# Substitutions in a minibinder against dynein axonemal heavy chain 2-like

The target is dynein axonemal heavy chain 2-like from *Mercenaria mercenaria*, possibly a single domain of it: MEGSGKPVEHDRRMSIISQASMAVSQLPKGNLQEIKSYAKPPEAVKEVLSAAMLLLGHQESEVNWKMVQKCLAKLGEESLQQRVADMDLEKIPQKNIEKAKAILSKYDEDKIAKVSLAVKAIYVWVDAVTEY

The starting binder has 93 residues: SRPPLTEEERREIRELSDRVVELAKTQRPKARKVIEKLEAFLKASESFTPLGEVLRSLFEQKDYEFLRRFFRIMMKFYPGGFLPVVREALAAQ

Backbone model:
Amino acid sequence: MEGSGKPVEHDRRMSIISQASMAVSQLPKGNLQEIKSYAKPPEAVKEVLSAAMLLLGHQESEVNWKMVQKCLAKLGEESLQQRVADMDLEKIPQKNIEKAKAILSKYDEDKIAKVSLAVKAIYVWVDAVTEY
Amino acid sequence: SRPPLTEEERREIRELSDRVVELAKTQRPKARKVIEKLEAFLKASESFTPLGEVLRSLFEQKDYEFLRRFFRIMMKFYPGGFLPVVREALAAQ
Repeated sequence: MEGSGKPVEHDRRMSIISQASMAVSQLPKGNLQEIKSYAKPPEAVKEVLSAAMLLLGHQESEVNWKMVQKCLAKLGEESLQQRVADMDLEKIPQKNIEKAKAILSKYDEDKIAKVSLAVKAIYVWVDAVTEY
Repeated sequence: SRPPLTEEERREIRELSDRVVELAKTQRPKARKVIEKLEAFLKASESFTPLGEVLRSLFEQKDYEFLRRFFRIMMKFYPGGFLPVVREALAAQ
């Protein structure tokens, strides 16, 4: 039976999302360039990145691979790394959170890691945000 | 689960992050004292110990952009605990 929430559980949730955010914020530009270079990505890559775009506030109808590639090409304050670091969790629409979670439920983290460690970092971040 | 950050808190987080990084670039002995206090604070919690190690590594490697991001992330996600300690540590310097 599920117990009530505890201060330790809250701290653990905060630490998990903080670590995941740091991992994405530290992704080398070359790793993102590699993902961006897919003309036709594996479905798992496309869907994990699509879930990330939903958490960054994009509408589901506007998310496609070309839009993802454009996002990955951005530098500086508009880069994926900086946007994740500066994200305001309370401003994410609940419907986007639910859709991102549903997307991730189709994929196993270990199998994502075999495709790309950078995509795995993004997967872990999406999971952490949607479980917050 | 927590109250939303106010606009003043968001501005303060950016300002404090910039201040820690500037201190780390220009006054490293003072910055080390700040970093060591913050590292100890994080390592007092089993949950946050890995982040204490990340903080120390970023400071020692002089990864200033990642250090800035670290502070923005941590104060944003742990504002009740980490933000006040950053205020205190910087005020002491």

The site spans the target's helical face from Val8 to Lys29 and a neighboring stretch containing the acidic Asp86, Asp88 and Glu90. The binder meets it mainly through helices 3 and 4. All structures and outcomes here are predicted rather than measured, and real binding may differ. Each design is compared with the template, the best sequence so far.

## F48Y

The calculation is indifferent to F48Y, so the template stands. Tyrosine keeps the ring's contacts with target Asp11 and Ser15, while binder Phe77 takes over the contact with target Met14, possibly compensating.

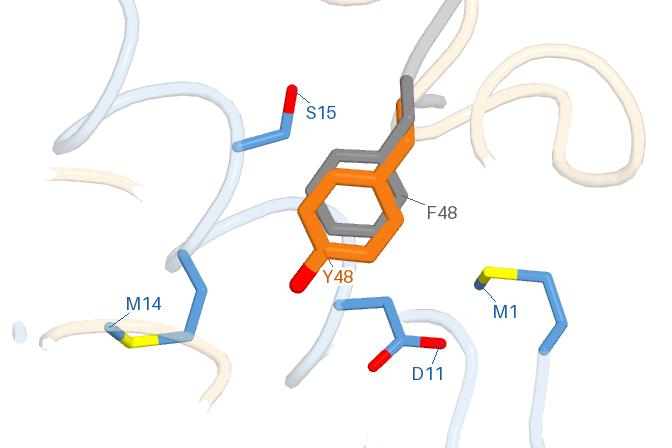
F48Y with target Asp11, Met14 and Ser15, showing the old side chain in gray, the new in orange and target residues in blue. The close-ups each come from a single predicted structure, whose polar contacts are dashed; only those that persist from model to model count as bonds in the text.

## S47H and K76N

Together, S47H and K76N are strongly favored and enter the template. Binder His47 retains the backbone hydrogen bond to target Ser15 and extends beyond Asp11 to Val8 and Arg12. Binder Asn76 still bonds to the backbone of target Ala85 but releases Met87. Histidine's broader coverage may contribute, although neither substitution is tested alone.

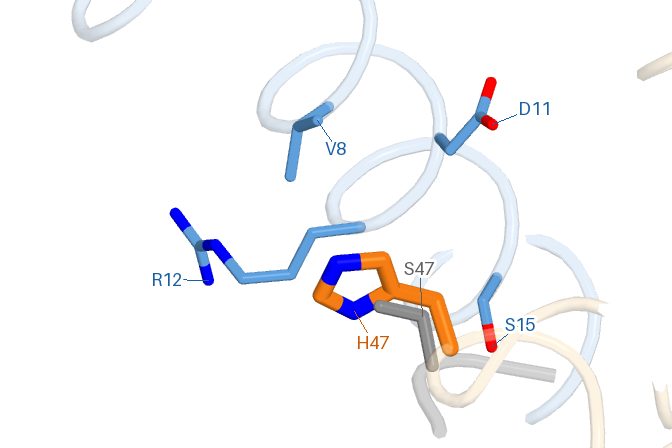
S47H with target Val8, Asp11, Arg12 and Ser15.

## R10H and N76M

The calculation strongly disfavors R10H with N76M. Binder Arg10 and Asn76 hydrogen-bond to the target backbone at Asp86 and Ala85, respectively; their replacements contact Asp88 instead. Histidine forms a hydrogen bond there, but methionine's side chain cannot donate one, a plausible cost.

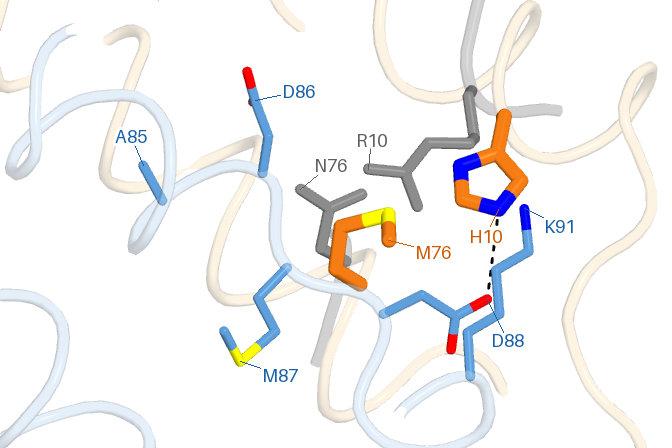
R10H and N76M with target Ala85, Asp86 and Asp88.

## H47N and N76Y

Pairing H47N with N76Y is strongly disfavored. Binder Asn47 keeps histidine's partners, now bonding to the backbone of target Val8. Binder Tyr76 stays against target Asp86 but loses the Ala85 hydrogen bond, again suggesting that a short amide suits this position.

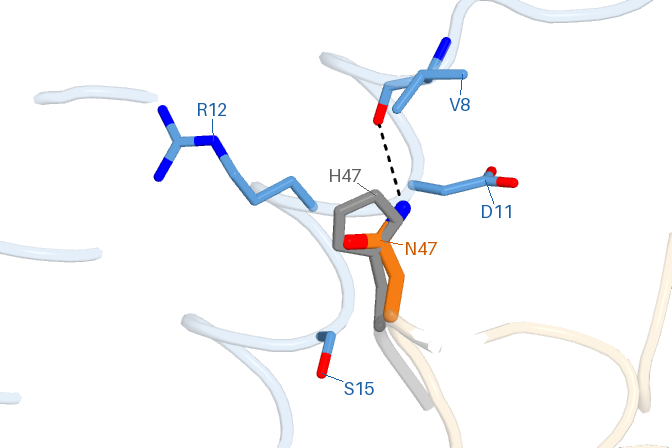
H47N with target Val8, Asp11, Arg12 and Ser15.

## L5H and F70V

The design carrying L5H and F70V is strongly disfavored. Binder His5 preserves the backbone bond to target Asp88, and binder Val70 still touches target Met22. Valine may cover the methionine less well than an aromatic ring, but the contacts offer no clear explanation.

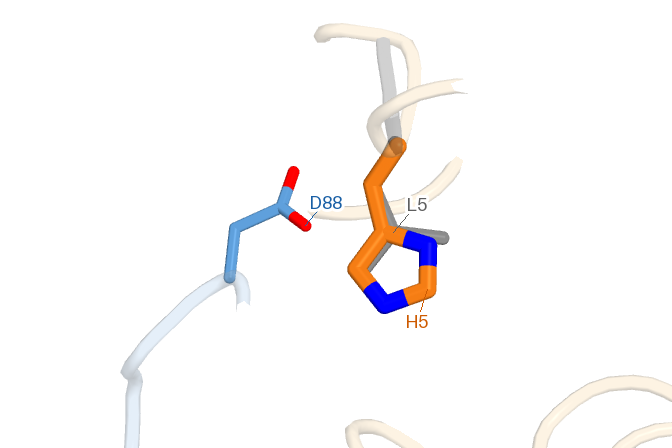
L5H with target Asp88.

## F48Y and R72Y

F48Y combined with R72Y is disfavored. Binder Arg72 forms salt bridges with target Glu77 and Asp86, whereas tyrosine offers a hydrogen bond to Asp86 and contact with Ala85. Since F48Y alone makes little difference on the earlier template, R72Y is the likelier cause.

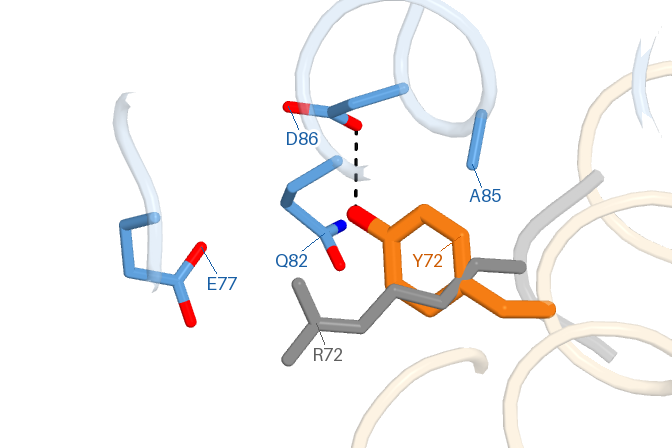
R72Y with target Glu77, Ala85 and Asp86.

## F66Q

F66Q is strongly favored by the calculation and is carried forward. Phenylalanine simply rests against target Gln26. Glutamine keeps that contact and hydrogen-bonds to both the backbone and side chain of target Ser25, to which binder Arg69 also gains a bond. This polar patch appears to reward a partner that satisfies its hydrogen-bonding groups.

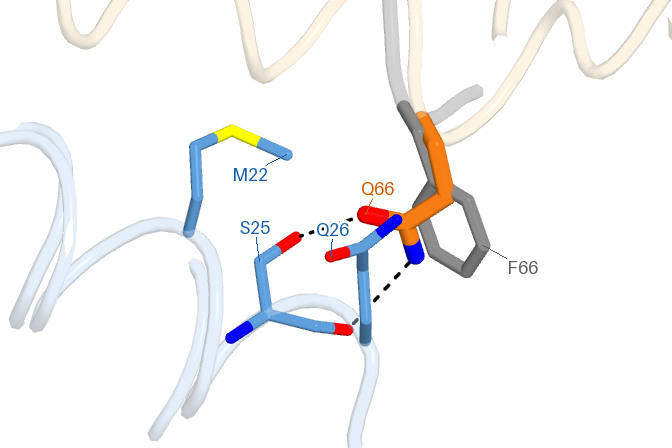
F66Q with target Met22, Ser25 and Gln26.

## L51D and I73N

The calculation disfavors L51D with I73N. Binder Asp51 bonds to target Gln19 but leaves Ser18, while binder Asn73 bonds to target Ser18 and Ser21. These gains may not repay the cost of burying polar groups in place of hydrophobic ones. Binder Gln66 also loses its bond to the side chain of target Ser25.

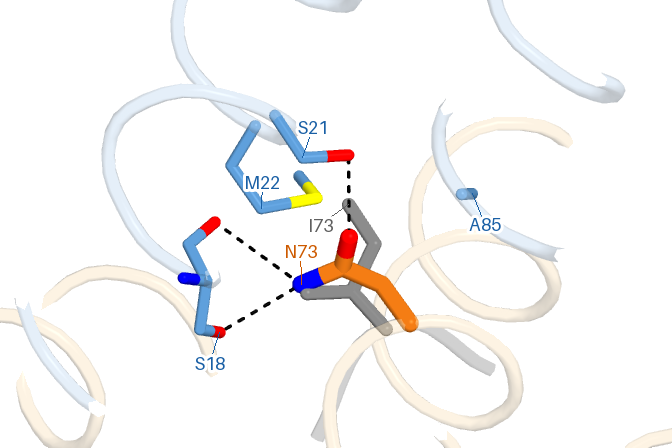
I73N with target Ser18, Ser21, Met22 and Ala85.

## I73V

On its own, I73V is disfavored. Valine touches the same target residues as isoleucine: Ser18, Ser21, Met22 and Ala85. Being one carbon smaller, it presumably fills the space between them less completely.

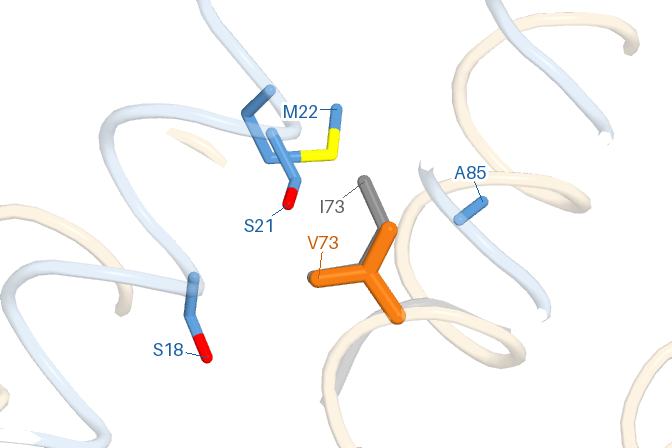
I73V with target Ser18, Ser21, Met22 and Ala85.

## Q66Y and F77Y

Q66Y with F77Y is neither favored nor disfavored, leaving the template unchanged. Binder Tyr66 gives up the bonds to target Ser25, while binder Tyr77 gains bonds to target Ser21, Trp125 and the Val84 backbone. Gain and loss may cancel.

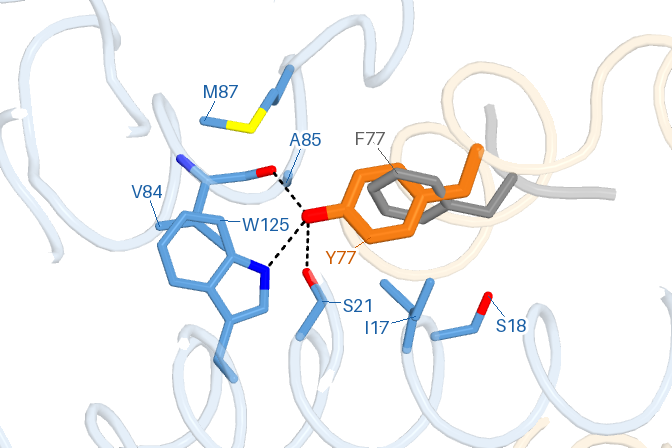
F77Y with target Ile17, Ser21, Val84 and Trp125.

## F77L

F77L comes out level with the template and is not retained. Leucine preserves phenylalanine's contacts with target Ile17 and Leu89 and adds Ser18, so an aromatic ring seems unnecessary here.

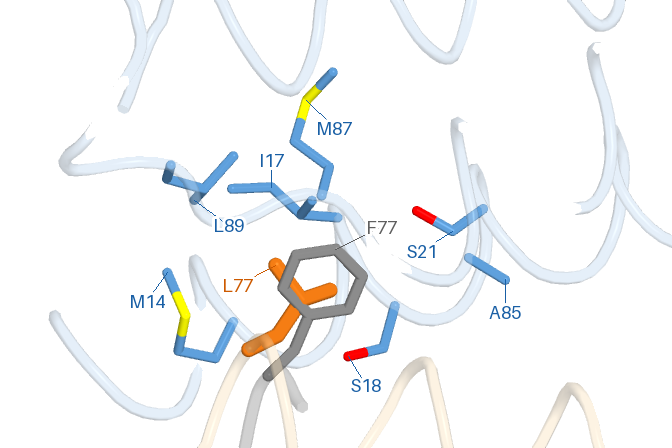
F77L with target Ile17, Ser18 and Leu89.

## R69Y and R72A

Introducing R69Y and R72A makes little difference to the calculation, and neither is kept. Binder position 69 loses hydrogen bonds to target Ser25 and Gln82, and position 72 loses its salt bridges. A new bond from binder Arg68 to target Gln82 may compensate in part, but the tolerance is largely unexplained.

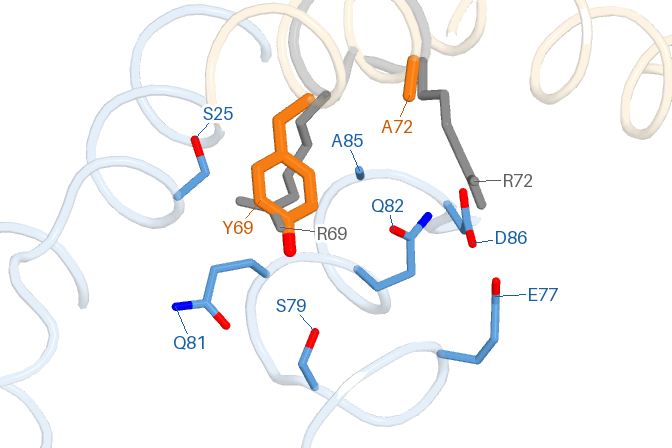
R69Y and R72A with target Ser25, Glu77, Gln82 and Asp86.

## V54L and F77N

The calculation favors V54L with F77N, and this design becomes the template. Binder Val54 has no stable target contact, whereas the longer leucine reaches target Met22. Binder Asn77 exchanges hydrophobic contacts with target Ile17 and Leu89 for a hydrogen bond to Ser18. Either change, or both, could account for the gain.

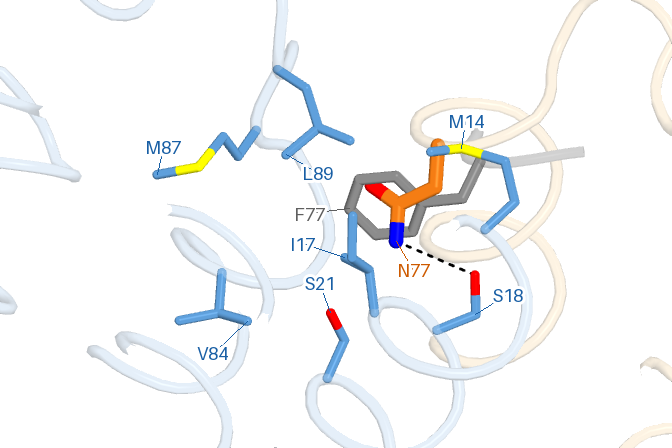
F77N with target Ile17, Ser18 and Leu89.

## R72Y and N76D

R72Y together with N76D is strongly disfavored. Binder Tyr72 only grazes the target, forfeiting the salt bridges. Binder Asp76 loses the bond to the backbone of target Ala85 and brings a negative charge near Asp86. Repulsion probably replaces attraction at this acidic patch.

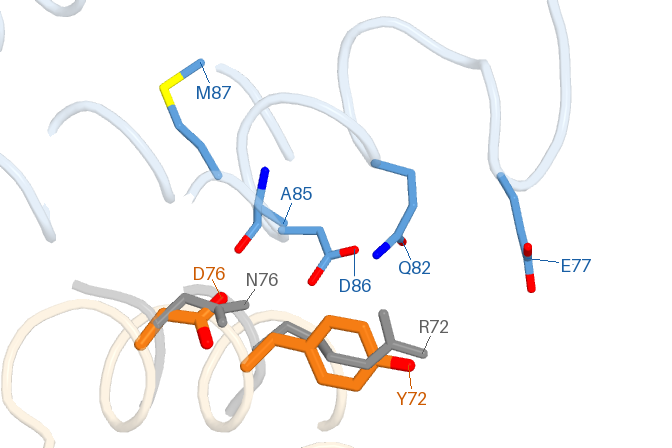
R72Y and N76D with target Glu77, Ala85 and Asp86.

## S1K and Y78H

With S1K and Y78H, the calculation shows no preference, and the template stays. Binder Lys1 loses serine's hydrogen bond to target Glu90. Binder His78 trades tyrosine's bond to target Asp11 for one to Ser18 and contact with Met14, perhaps an even exchange overall.

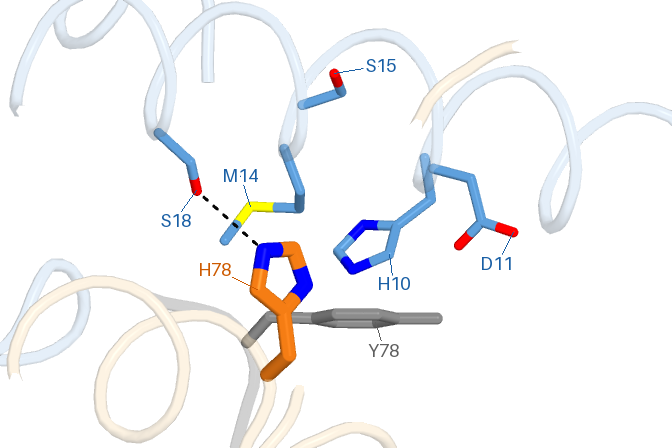
Y78H with target Asp11, Met14 and Ser18.

## L58H and Y78R

The combination of L58H and Y78R is disfavored. Binder position 58, previously in marginal contact, gains a hydrogen bond to target Gln26, and binder Arg78 leaves target Asp11 for a salt bridge with Asp88. Losses elsewhere may outweigh these: binder Phe48 parts from target Met14, and binder Gln66 loses a bond to target Ser25.

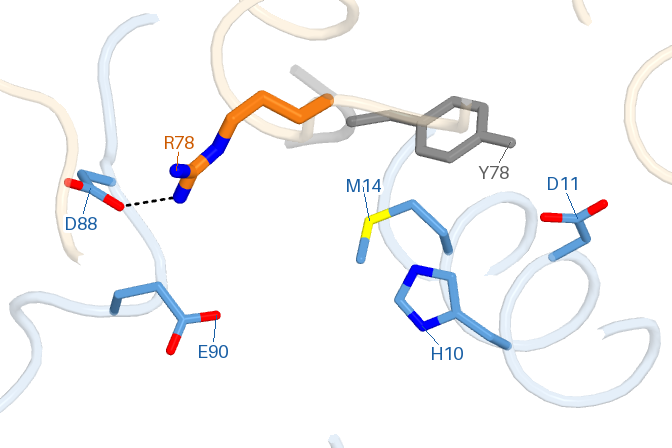
Y78R with target Asp11, Met14 and Asp88.

## F48V and F70R

The calculation strongly disfavors F48V with F70R. It cannot place this binder reliably, so the new contacts are unknown. In the template, binder Phe48 covers target Asp11, Met14 and Ser15, and binder Phe70 lies against target Met22. Shrinking one and charging the other plausibly removes hydrophobic support from both helices.

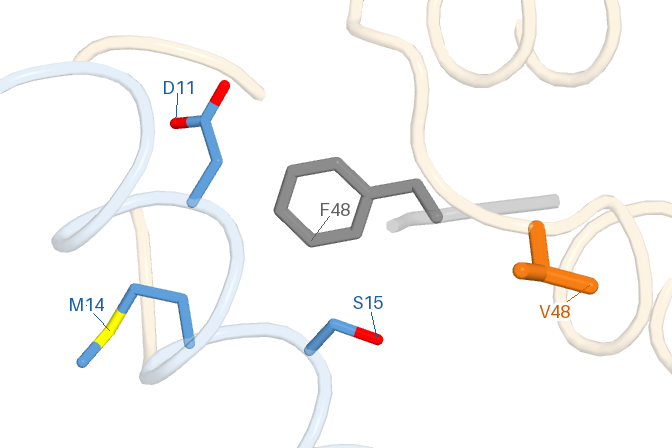
F48V, overlaid on the template's pose, with target Asp11, Met14 and Ser15.

## The resulting design

The best design carries S47H, V54L, F66Q, K76N and F77N. It is strongly favored over the start, and its interface is predicted with confidence.

Its sequence is: SRPPLTEEERREIRELSDRVVELAKTQRPKARKVIEKLEAFLKASEHFTPLGELLRSLFEQKDYEQLRRFFRIMMNNYPGGFLPVVREALAAQ

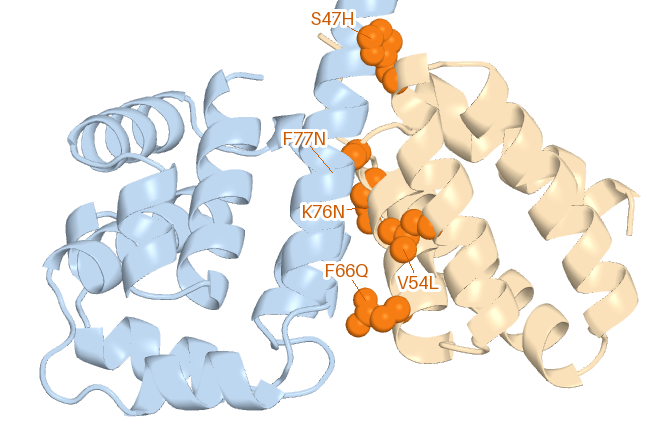
The final complex, with the target in pale blue, the binder in pale orange and side chains that differ from the start as orange spheres.

## What the target wants from a binder

The predictions favor a hydrophobic center along the target helix from Met14 to Met22, supplied by binder Phe48, Leu51, Leu54, Phe70 and Ile73. Around it, they favor neutral polar side chains: binder Gln66 at target Ser25, binder Asn76 at the backbone of target Ala85, and binder His47 beside target Val8 and Arg12. Single substitutions support Gln66 and Ile73; the other preferences rest on paired changes.

Binder position 77 appears permissive, and position 48 accepts tyrosine. Binder Arg72 complements target Glu77 and Asp86, although its salt bridges are dispensable in one combination.

The predictions argue against smaller or polar residues in the hydrophobic center, tyrosine at binder position 72, and methionine, tyrosine or aspartate at position 76. Added hydrogen bonds or salt bridges do not by themselves improve predicted binding, particularly when existing contacts are disturbed.